# Fitting a minibinder to a dehydrogenase domain

Greasy side chains and exposed backbone ask different things of a binder: the first need nonpolar cover, while the second needs hydrogen-bond partners to replace the water it loses. The site considered here has both. It lies on a D-isomer specific 2-hydroxyacid dehydrogenase catalytic domain-containing protein from Gammaproteobacteria.

Target sequence: MAKTSLDKSKIKILLLEGVHQSAVDNFHNAGYENIEHLPTSLDEDALIEKIRDVHFIGIRSRTQLTERVFEAAEKLVGVGCFCIGTNQVDLTAALTRGIAVFNAPYSNTRSVAELVLAEAIMLLRGIPEKNARAHQGVG

Starting minibinder, 76 residues: DEEPAIPVNVNKDDDGREPKADLSIDDSSVVVYTDDSLSDEDIEAAIRVAKRIARFRGYKTIEAVDPDGNTRELPA

Co-folded model of the target and the binder:
Amino acid sequence: MAKTSLDKSKIKILLLEGVHQSAVDNFHNAGYENIEHLPTSLDEDALIEKIRDVHFIGIRSRTQLTERVFEAAEKLVGVGCFCIGTNQVDLTAALTRGIAVFNAPYSNTRSVAELVLAEAIMLLRGIPEKNARAHQGVG
Amino acid sequence: DEEPAIPVNVNKDDDGREPKADLSIDDSSVVVYTDDSLSDEDIEAAIRVAKRIARFRGYKTIEAVDPDGNTRELPA
């Protein structure tokens, strides 16, 4: 019963506020297909309903991640702020639950997106994706 | 740059500083690196993050590395 390839298919990614299409493309290139990409922010009640099965959420500055949202986020492992600030995130609520929060506070739009995506993919994928096959050179 | 570390926020940004802890994820554990710039509370937050990632991956333990280079294993 194969487990490893199904792990990526079970990974749910939610990207809000019109996070640039390149983010979707990067997740696709890393093998993640279950991506919900919305052009708007979501209010607290809508977030609570959507976030229950989400493993990674990408937001910008308008969506507020409150403690009530984090209480519902049973599968969430990471938050990517595709913007400089993290004030929209209740960081204490996230950290109390061990949820990673990424941002790139020193760059403008493009560099922030690329840094956050690299960190998210490393969190979701793990490093040992190198040829898990037996044909490594012994030598 | 060739170190596969993921800097994660470990504190509030109310004071204008955003302290981060470096996490490294391998095929059997999550390693959290701490240093003298992190308070005990920051370190605890980093450990909680590492444990959640480890549970997501199905790993049984994490490793914490202190500023002196000592390592310890903690349950995920």

Every structure and outcome described here was predicted by computation, and none was measured.

The binder began with its first strand beside target Val101 and Phe102, and its first helix running from target Leu95 to Leu124. Each mutant was built on the best design so far and compared with it. Target residues are labelled as such, and all others are the binder's.

## The ends of the helix

The first mutant changed Arg57 to His, at the helix's far end, and ranked higher. Arginine had hydrogen-bonded to the backbone of target Met122 and Leu123. Histidine kept the Leu123 bond and leaned against target Arg125, while Ile25 gained contact with target Gly126. A compact, mostly neutral ring may suit a positively charged neighbour better than another arginine does. His57 was carried forward.

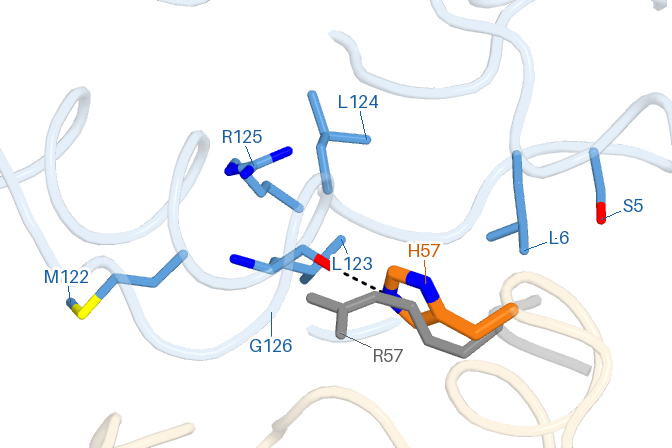
Arg57 to His near target Met122, Leu123 and Arg125, with the old side chain gray, the new one orange and target residues blue. Here and below, any dashes link polar atoms that lie close in one sampled model; a bond that most other predictions lack is treated as absent in the text.

Leu23 to Tyr, in the second strand, together with Arg48 to Gln, earlier in the helix, ranked far lower. No reliable binding arrangement emerged. Leu23 had no lasting target contact, whereas Arg48 had bonded to the backbone of target Leu95 and rested against target Thr96. Glutamine may have lacked the reach, or tyrosine may have disturbed the binder's fold.

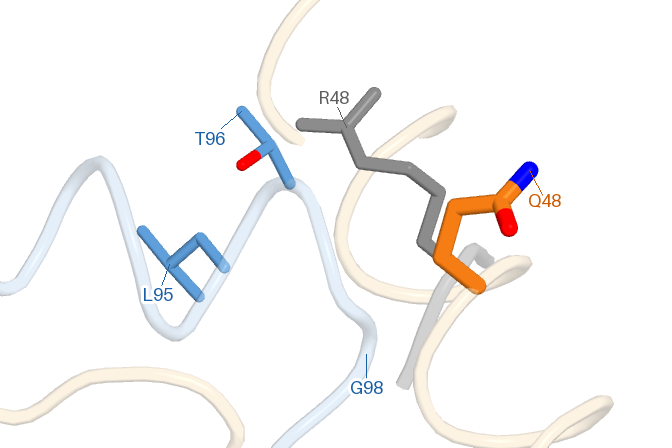
Arg48 to Gln beside target Leu95 and Thr96.

## The strand edge and the helix beside it

Combining Asn9 to Thr, Ala45 to Asn and Arg48 to Lys left the ranking about level. In the first strand, Asn9 had touched target Leu91 and hydrogen-bonded to target Val101 and Asn103, but threonine only grazed that area. Asn45 still met target Leu95, and Lys48 kept target Thr96 without the backbone bond. A new contact between Asp27 and target Ile127 may have offset the losses. The mutant was not kept.

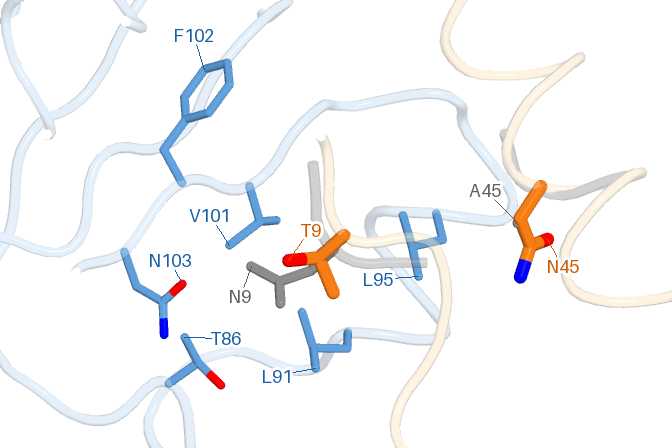
Asn9 to Thr and Ala45 to Asn, with target Leu91, Leu95, Val101 and Asn103.

With Val8 to Glu and Ile25 to Val, one in each of the first two strands, the design ranked far lower and could not be placed with confidence. Val8 had covered target Phe102, and Ile25 had lain against target Leu123 and Gly126 while pairing its backbone with target Ile127. A carboxylate against an aromatic face is a plausible cause, though the shorter Val25 may have contributed.

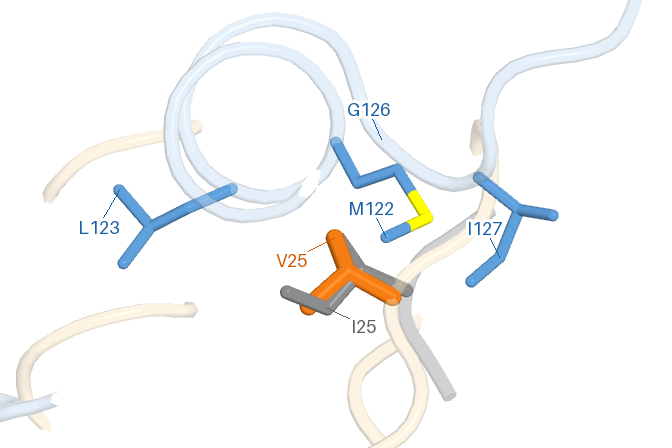
Ile25 to Val, overlaid on the earlier pose, near target Leu123, Gly126 and Ile127.

Two helix substitutions, Ala45 to Val and Arg55 to Pro, ranked far lower. Valine still touched target Leu95, and position 55 made no lasting contact in either form. Yet the binder shifted, and Asn9 lost its backbone pairing with target Val101 and its bond to target Asn103. Proline lacks the amide hydrogen that a helix relies on, so it may have distorted the scaffold.

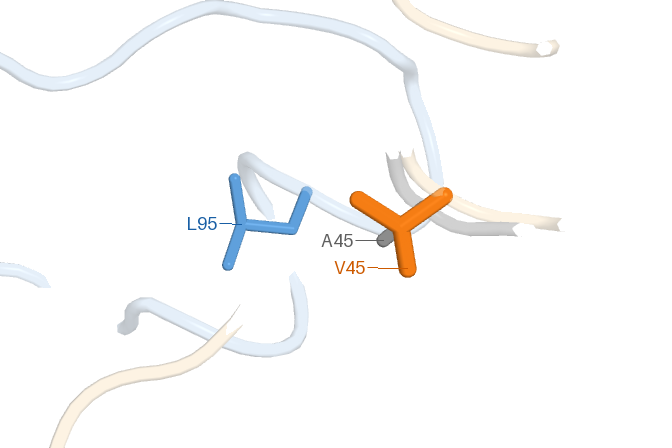
Ala45 to Val against target Leu95.

## The helix face around positions 52 and 56

The mutant carrying Ile25 to Leu, Arg52 to Ile and Phe56 to Tyr ranked far lower, with no trustworthy pose. Arg52 had hydrogen-bonded to the backbone of target Ala73, Glu74, Leu76 and Arg97, which isoleucine's side chain cannot do. Phe56 had nestled among target Ile11, His55, Val77 and Leu124, where an added hydroxyl might fit poorly. Leucine also reshaped the side chain facing target Leu123, so the blame could not be assigned.

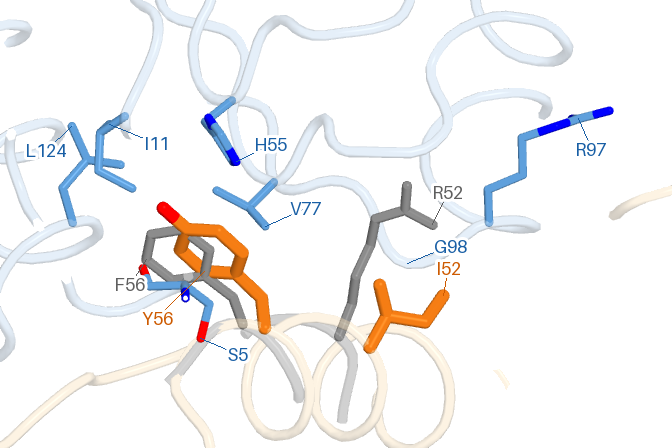
Phe56 to Tyr and Arg52 to Ile, overlaid on the earlier pose, with target Ile11, His55, Val77, Arg97 and Leu124.

Asp1 to Asn, Ser24 to Glu and Phe56 to Val also ranked far lower. The first two, in the tail and second strand, had little to do with the target. Val56 reached only target Val77, giving up the ring's other contacts, and Ile25 lost target Gly126. An underfilled pocket is the likeliest explanation.

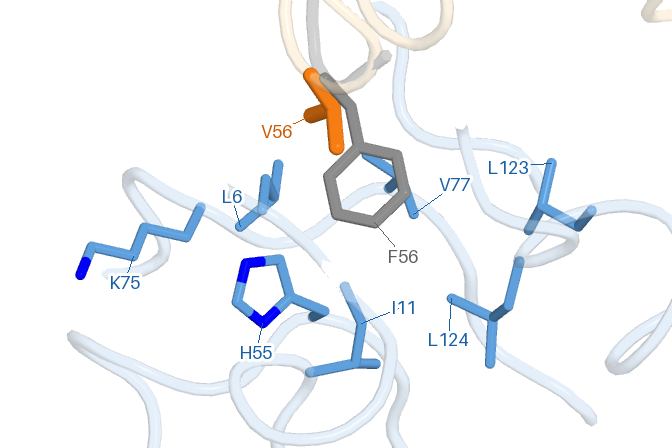
Phe56 to Val among target Ile11, His55, Val77 and Leu124.

## Along the target's strand

Asn9 to Val, paired with Val49 to Ile in the helix, ranked higher. Val9 gave up asparagine's side-chain hydrogen bonds but kept the backbone pairing with target Val101, fitting against that residue and target Leu91. Ile49 covered target Gly98 and Ala100 as before, with an extra carbon, and Glu18 gained a backbone bond to target Thr86. Valine's liking for strands and a snugger nonpolar fit could both have helped. Both substitutions were retained.

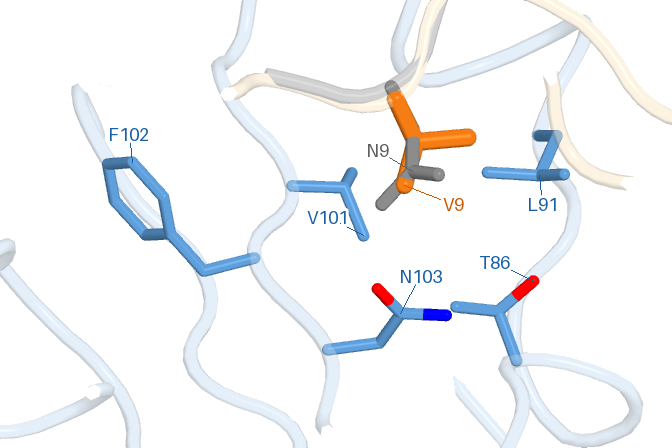
Asn9 to Val beside target Leu91, Val101 and Asn103.

Reversing that pair, Val9 to Asn and Ile49 to Val, while adding Val8 to Leu gave a mutant that ranked lower. Leu8 met target Ala100 instead of Phe102, and Asn9 only brushed the target's strand, although Val49 kept the same partners. Lys12 also lost its hold on target Asn87 and Leu91, suggesting that this edge had loosened.

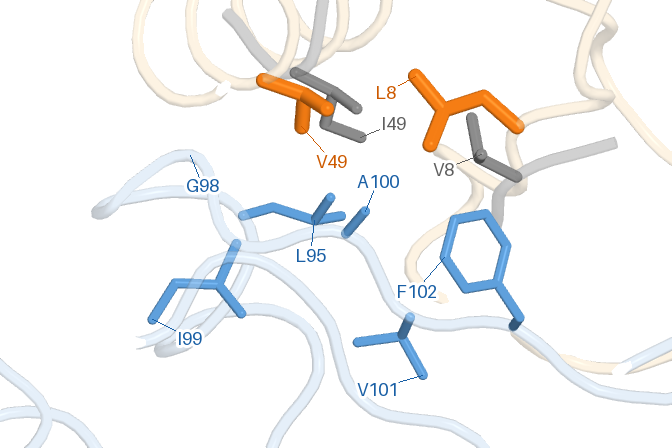
Ile49 to Val and Val8 to Leu near target Gly98, Ala100 and Phe102.

The design ranked far lower with Val9 to Phe and Ile49 to Tyr, and its placement became unreliable. Both aliphatic residues had sat close to the target's strand, at Val101 and Ala100 respectively. There was probably too little room for one or both rings.

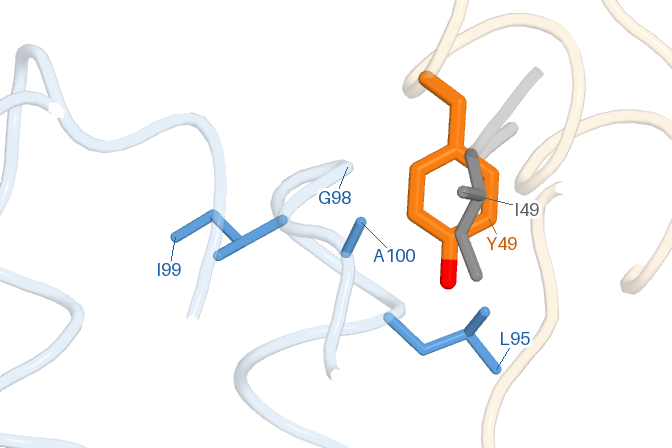
Ile49 to Tyr facing target Gly98 and Ala100.

## The loops and the surface at target Leu123

Two loop substitutions, Asn11 to Gly and Asp27 to Pro, plus Ile53 to Thr in the helix, ranked higher. Position 11 still skimmed target Leu91 and Leu95, Pro27 traded contact with target Ile127 for a faint one with Pro128, and Thr53 stayed against target Leu123. Ile6 newly reached that leucine, and Phe56 reached target Leu6. Perhaps the smaller threonine let its neighbours settle, or the loops took better shapes. All three were carried forward.

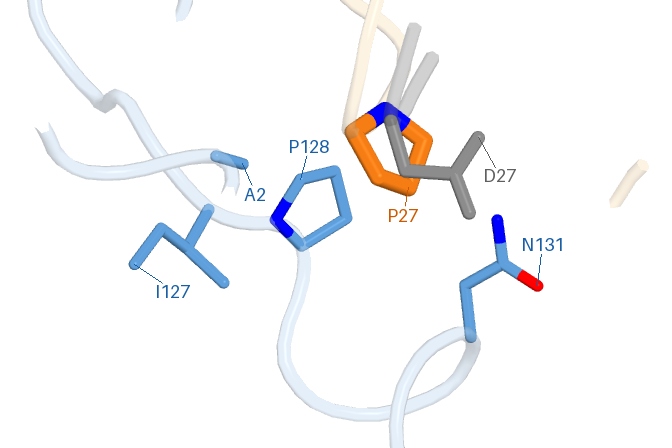
Asp27 to Pro near target Ile127 and Pro128.

Lys12 to Leu with Thr53 to Phe ranked far lower. In its loop, Leu12 kept contact with target Leu91 but could not replace lysine's hydrogen bond to target Asn87. Phe53 still met target Leu123, while Pro7, Glu18 and Lys20 lost contacts with target Glu119, Thr86 and Asn103 respectively. The larger ring may have nudged the partners apart.

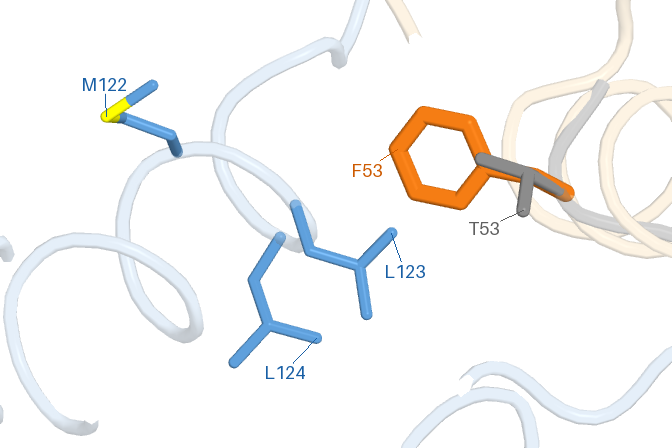
Thr53 to Phe against target Leu123.

## The helix and its flanking residues

A mutant with Ile6 to Trp, Arg48 to Tyr and His57 to Lys ranked far lower and had no dependable pose. In the first strand, Ile6 had fitted among target Phe102, Glu119, Met122 and Leu123, where tryptophan may be too large. Tyrosine removed the arginine that bonded to the backbone of target Leu95 and Thr96, and lysine restored a positive charge near target Arg125. Any of these could have hurt.

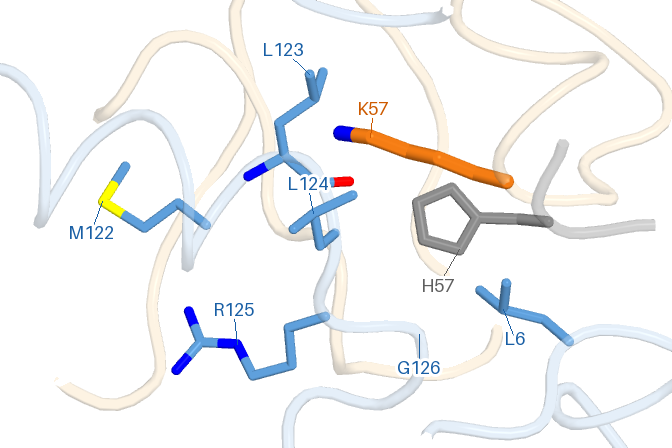
His57 to Lys, overlaid on the earlier pose, near target Leu123, Leu124 and Arg125.

On its own, Gly58 to Arg ranked far lower, leaving the binder's position uncertain. This loop glycine just past the helix had no lasting target contact, so the contacts did not explain the result.

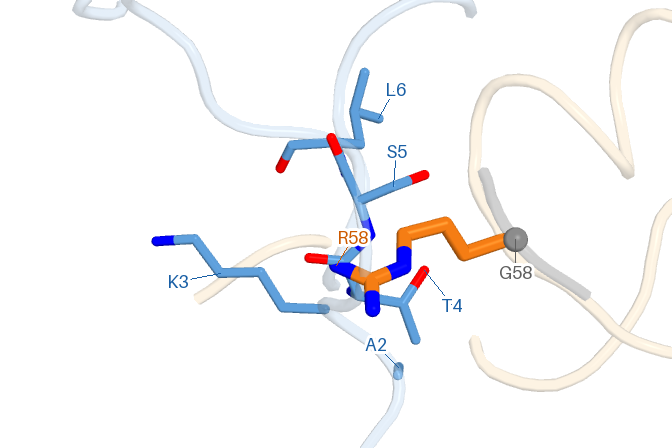
Gly58 to Arg, overlaid on the earlier pose, near target residues Ala2 to Leu6.

Glu2 to Asp and Ala5 to Leu in the tail, with Arg48 to Trp, ranked far lower as the binder shifted. The shorter Asp2 lost a salt bridge to target Lys130, and Leu5 gained only a glancing contact with target Met122. Trp48 merely skimmed target Leu95 and Thr96, so its bulk apparently did not make up for arginine's backbone bonds.

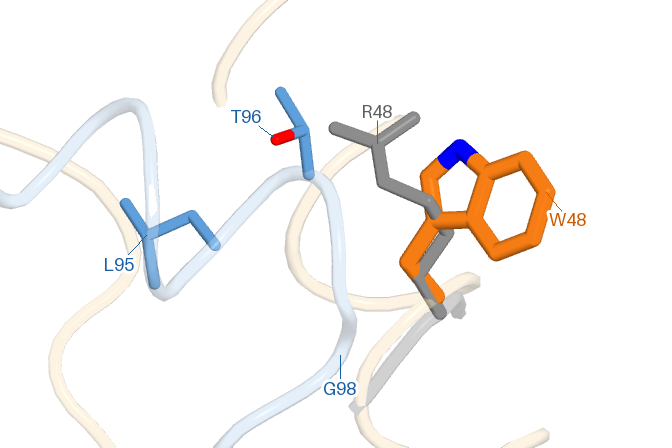
Arg48 to Trp beside target Leu95, Thr96 and Gly98.

The ranking fell far lower for Pro7 to Ala, Thr53 to Arg and His57 to Glu, and no convincing complex formed. Pro7, in the first strand, had rested on target Glu119. Arg53 brought a long, charged side chain to the nonpolar target Leu123. Glu57 might attract target Arg125, but cannot donate a hydrogen bond to a backbone carbonyl as histidine can.

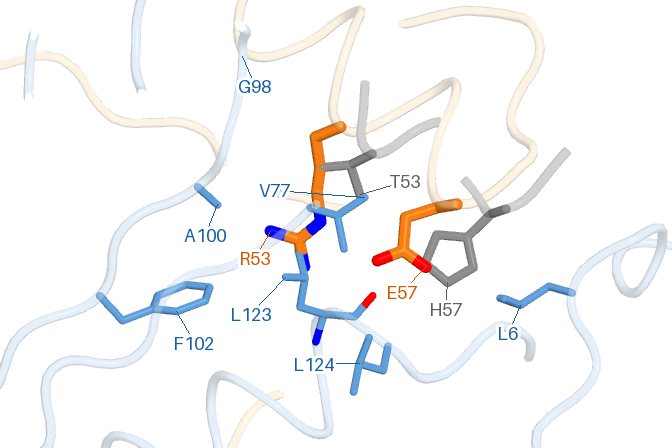
His57 to Glu and Thr53 to Arg, overlaid on the earlier pose, with target Phe102, Leu123 and Leu124.

Asp26 to Ser, Arg48 to Tyr and Arg52 to Ala likewise ranked far lower, without a credible pose. Asp26 lay in a loop with no lasting target contact. Losing both helix arginines, and with them their bonds to the target's backbone, was the more probable cause.

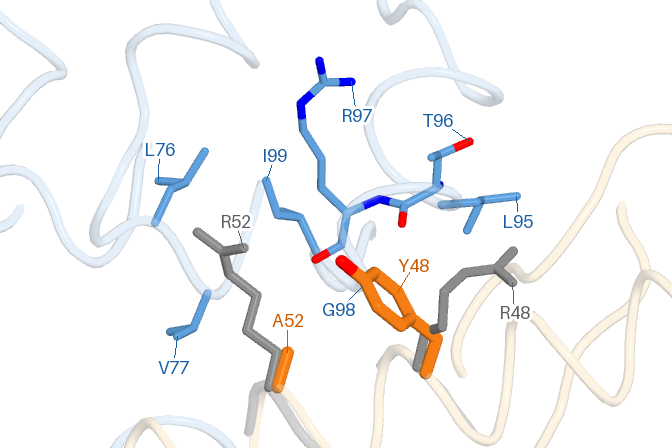
Arg52 to Ala and Arg48 to Tyr, overlaid on the earlier pose, near target Leu76 and Leu95 to Ile99.

Together, Asp1 to Gly, Lys20 to Arg and Gly58 to Arg ranked higher and were kept. In the second strand, Arg20 preserved lysine's hydrogen bond to target Asn103, while positions 1 and 58 stayed clear of the target. Val8 lost target Phe102, and Glu18 lost a bond to target Asn103. These contacts did not explain the gain. Because Arg58 had fared badly alone, its effect seemed to depend on the accompanying substitutions.

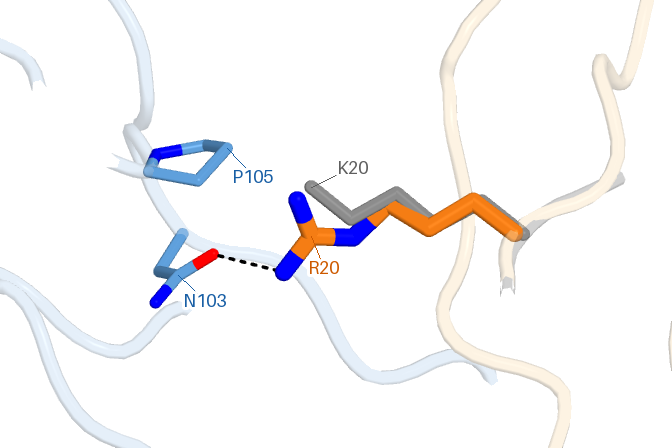
Lys20 to Arg beside target Asn103 and Pro105.

## What this target wants from a binder

That last mutant was the best overall. It ranked far higher than the start and had a confidently predicted interface.

Final sequence: GEEPAIPVVVGKDDDGREPRADLSIDPSSVVVYTDDSLSDEDIEAAIRIAKRTARFHRYKTIEAVDPDGNTRELPA

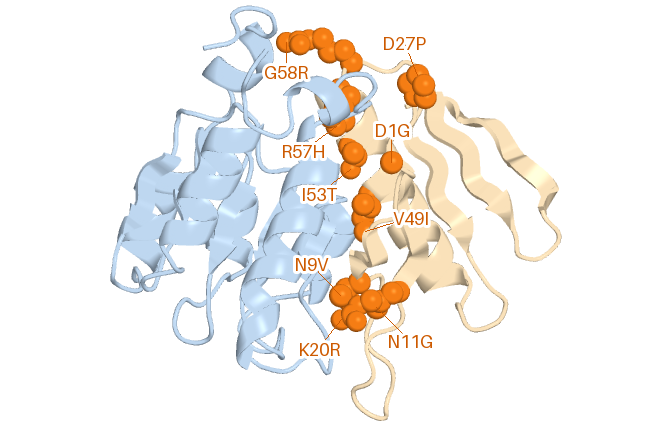
The final complex, with the target pale blue, the binder pale orange and side chains that differ from the start as orange spheres.

The predictions favor a helix that combines hydrogen-bond donors with well-sized nonpolar groups. Arg52 and Arg48 engage exposed target backbone, although lysine at 48 was tolerated in one combination. Phe56 fills the pocket by target Val77 and Leu124. His57 bonds to the backbone of target Leu123, and was the only gain traced to a single substitution.

Aliphatic side chains suit the nonpolar stretch: Ile6 at target Phe102 and Leu123, Val9 along target Val101, and Ile49 over target Ala100. Around the rim, Lys12 and Arg20 supply donors for target Asn87 and Asn103.

The predictions argue against large rings at positions 6, 9, 48, 49 and 53, charge at 8 or 53, proline within the helix, and giving up Arg52 or Phe56. These warnings come from combined substitutions, so each remains an inference.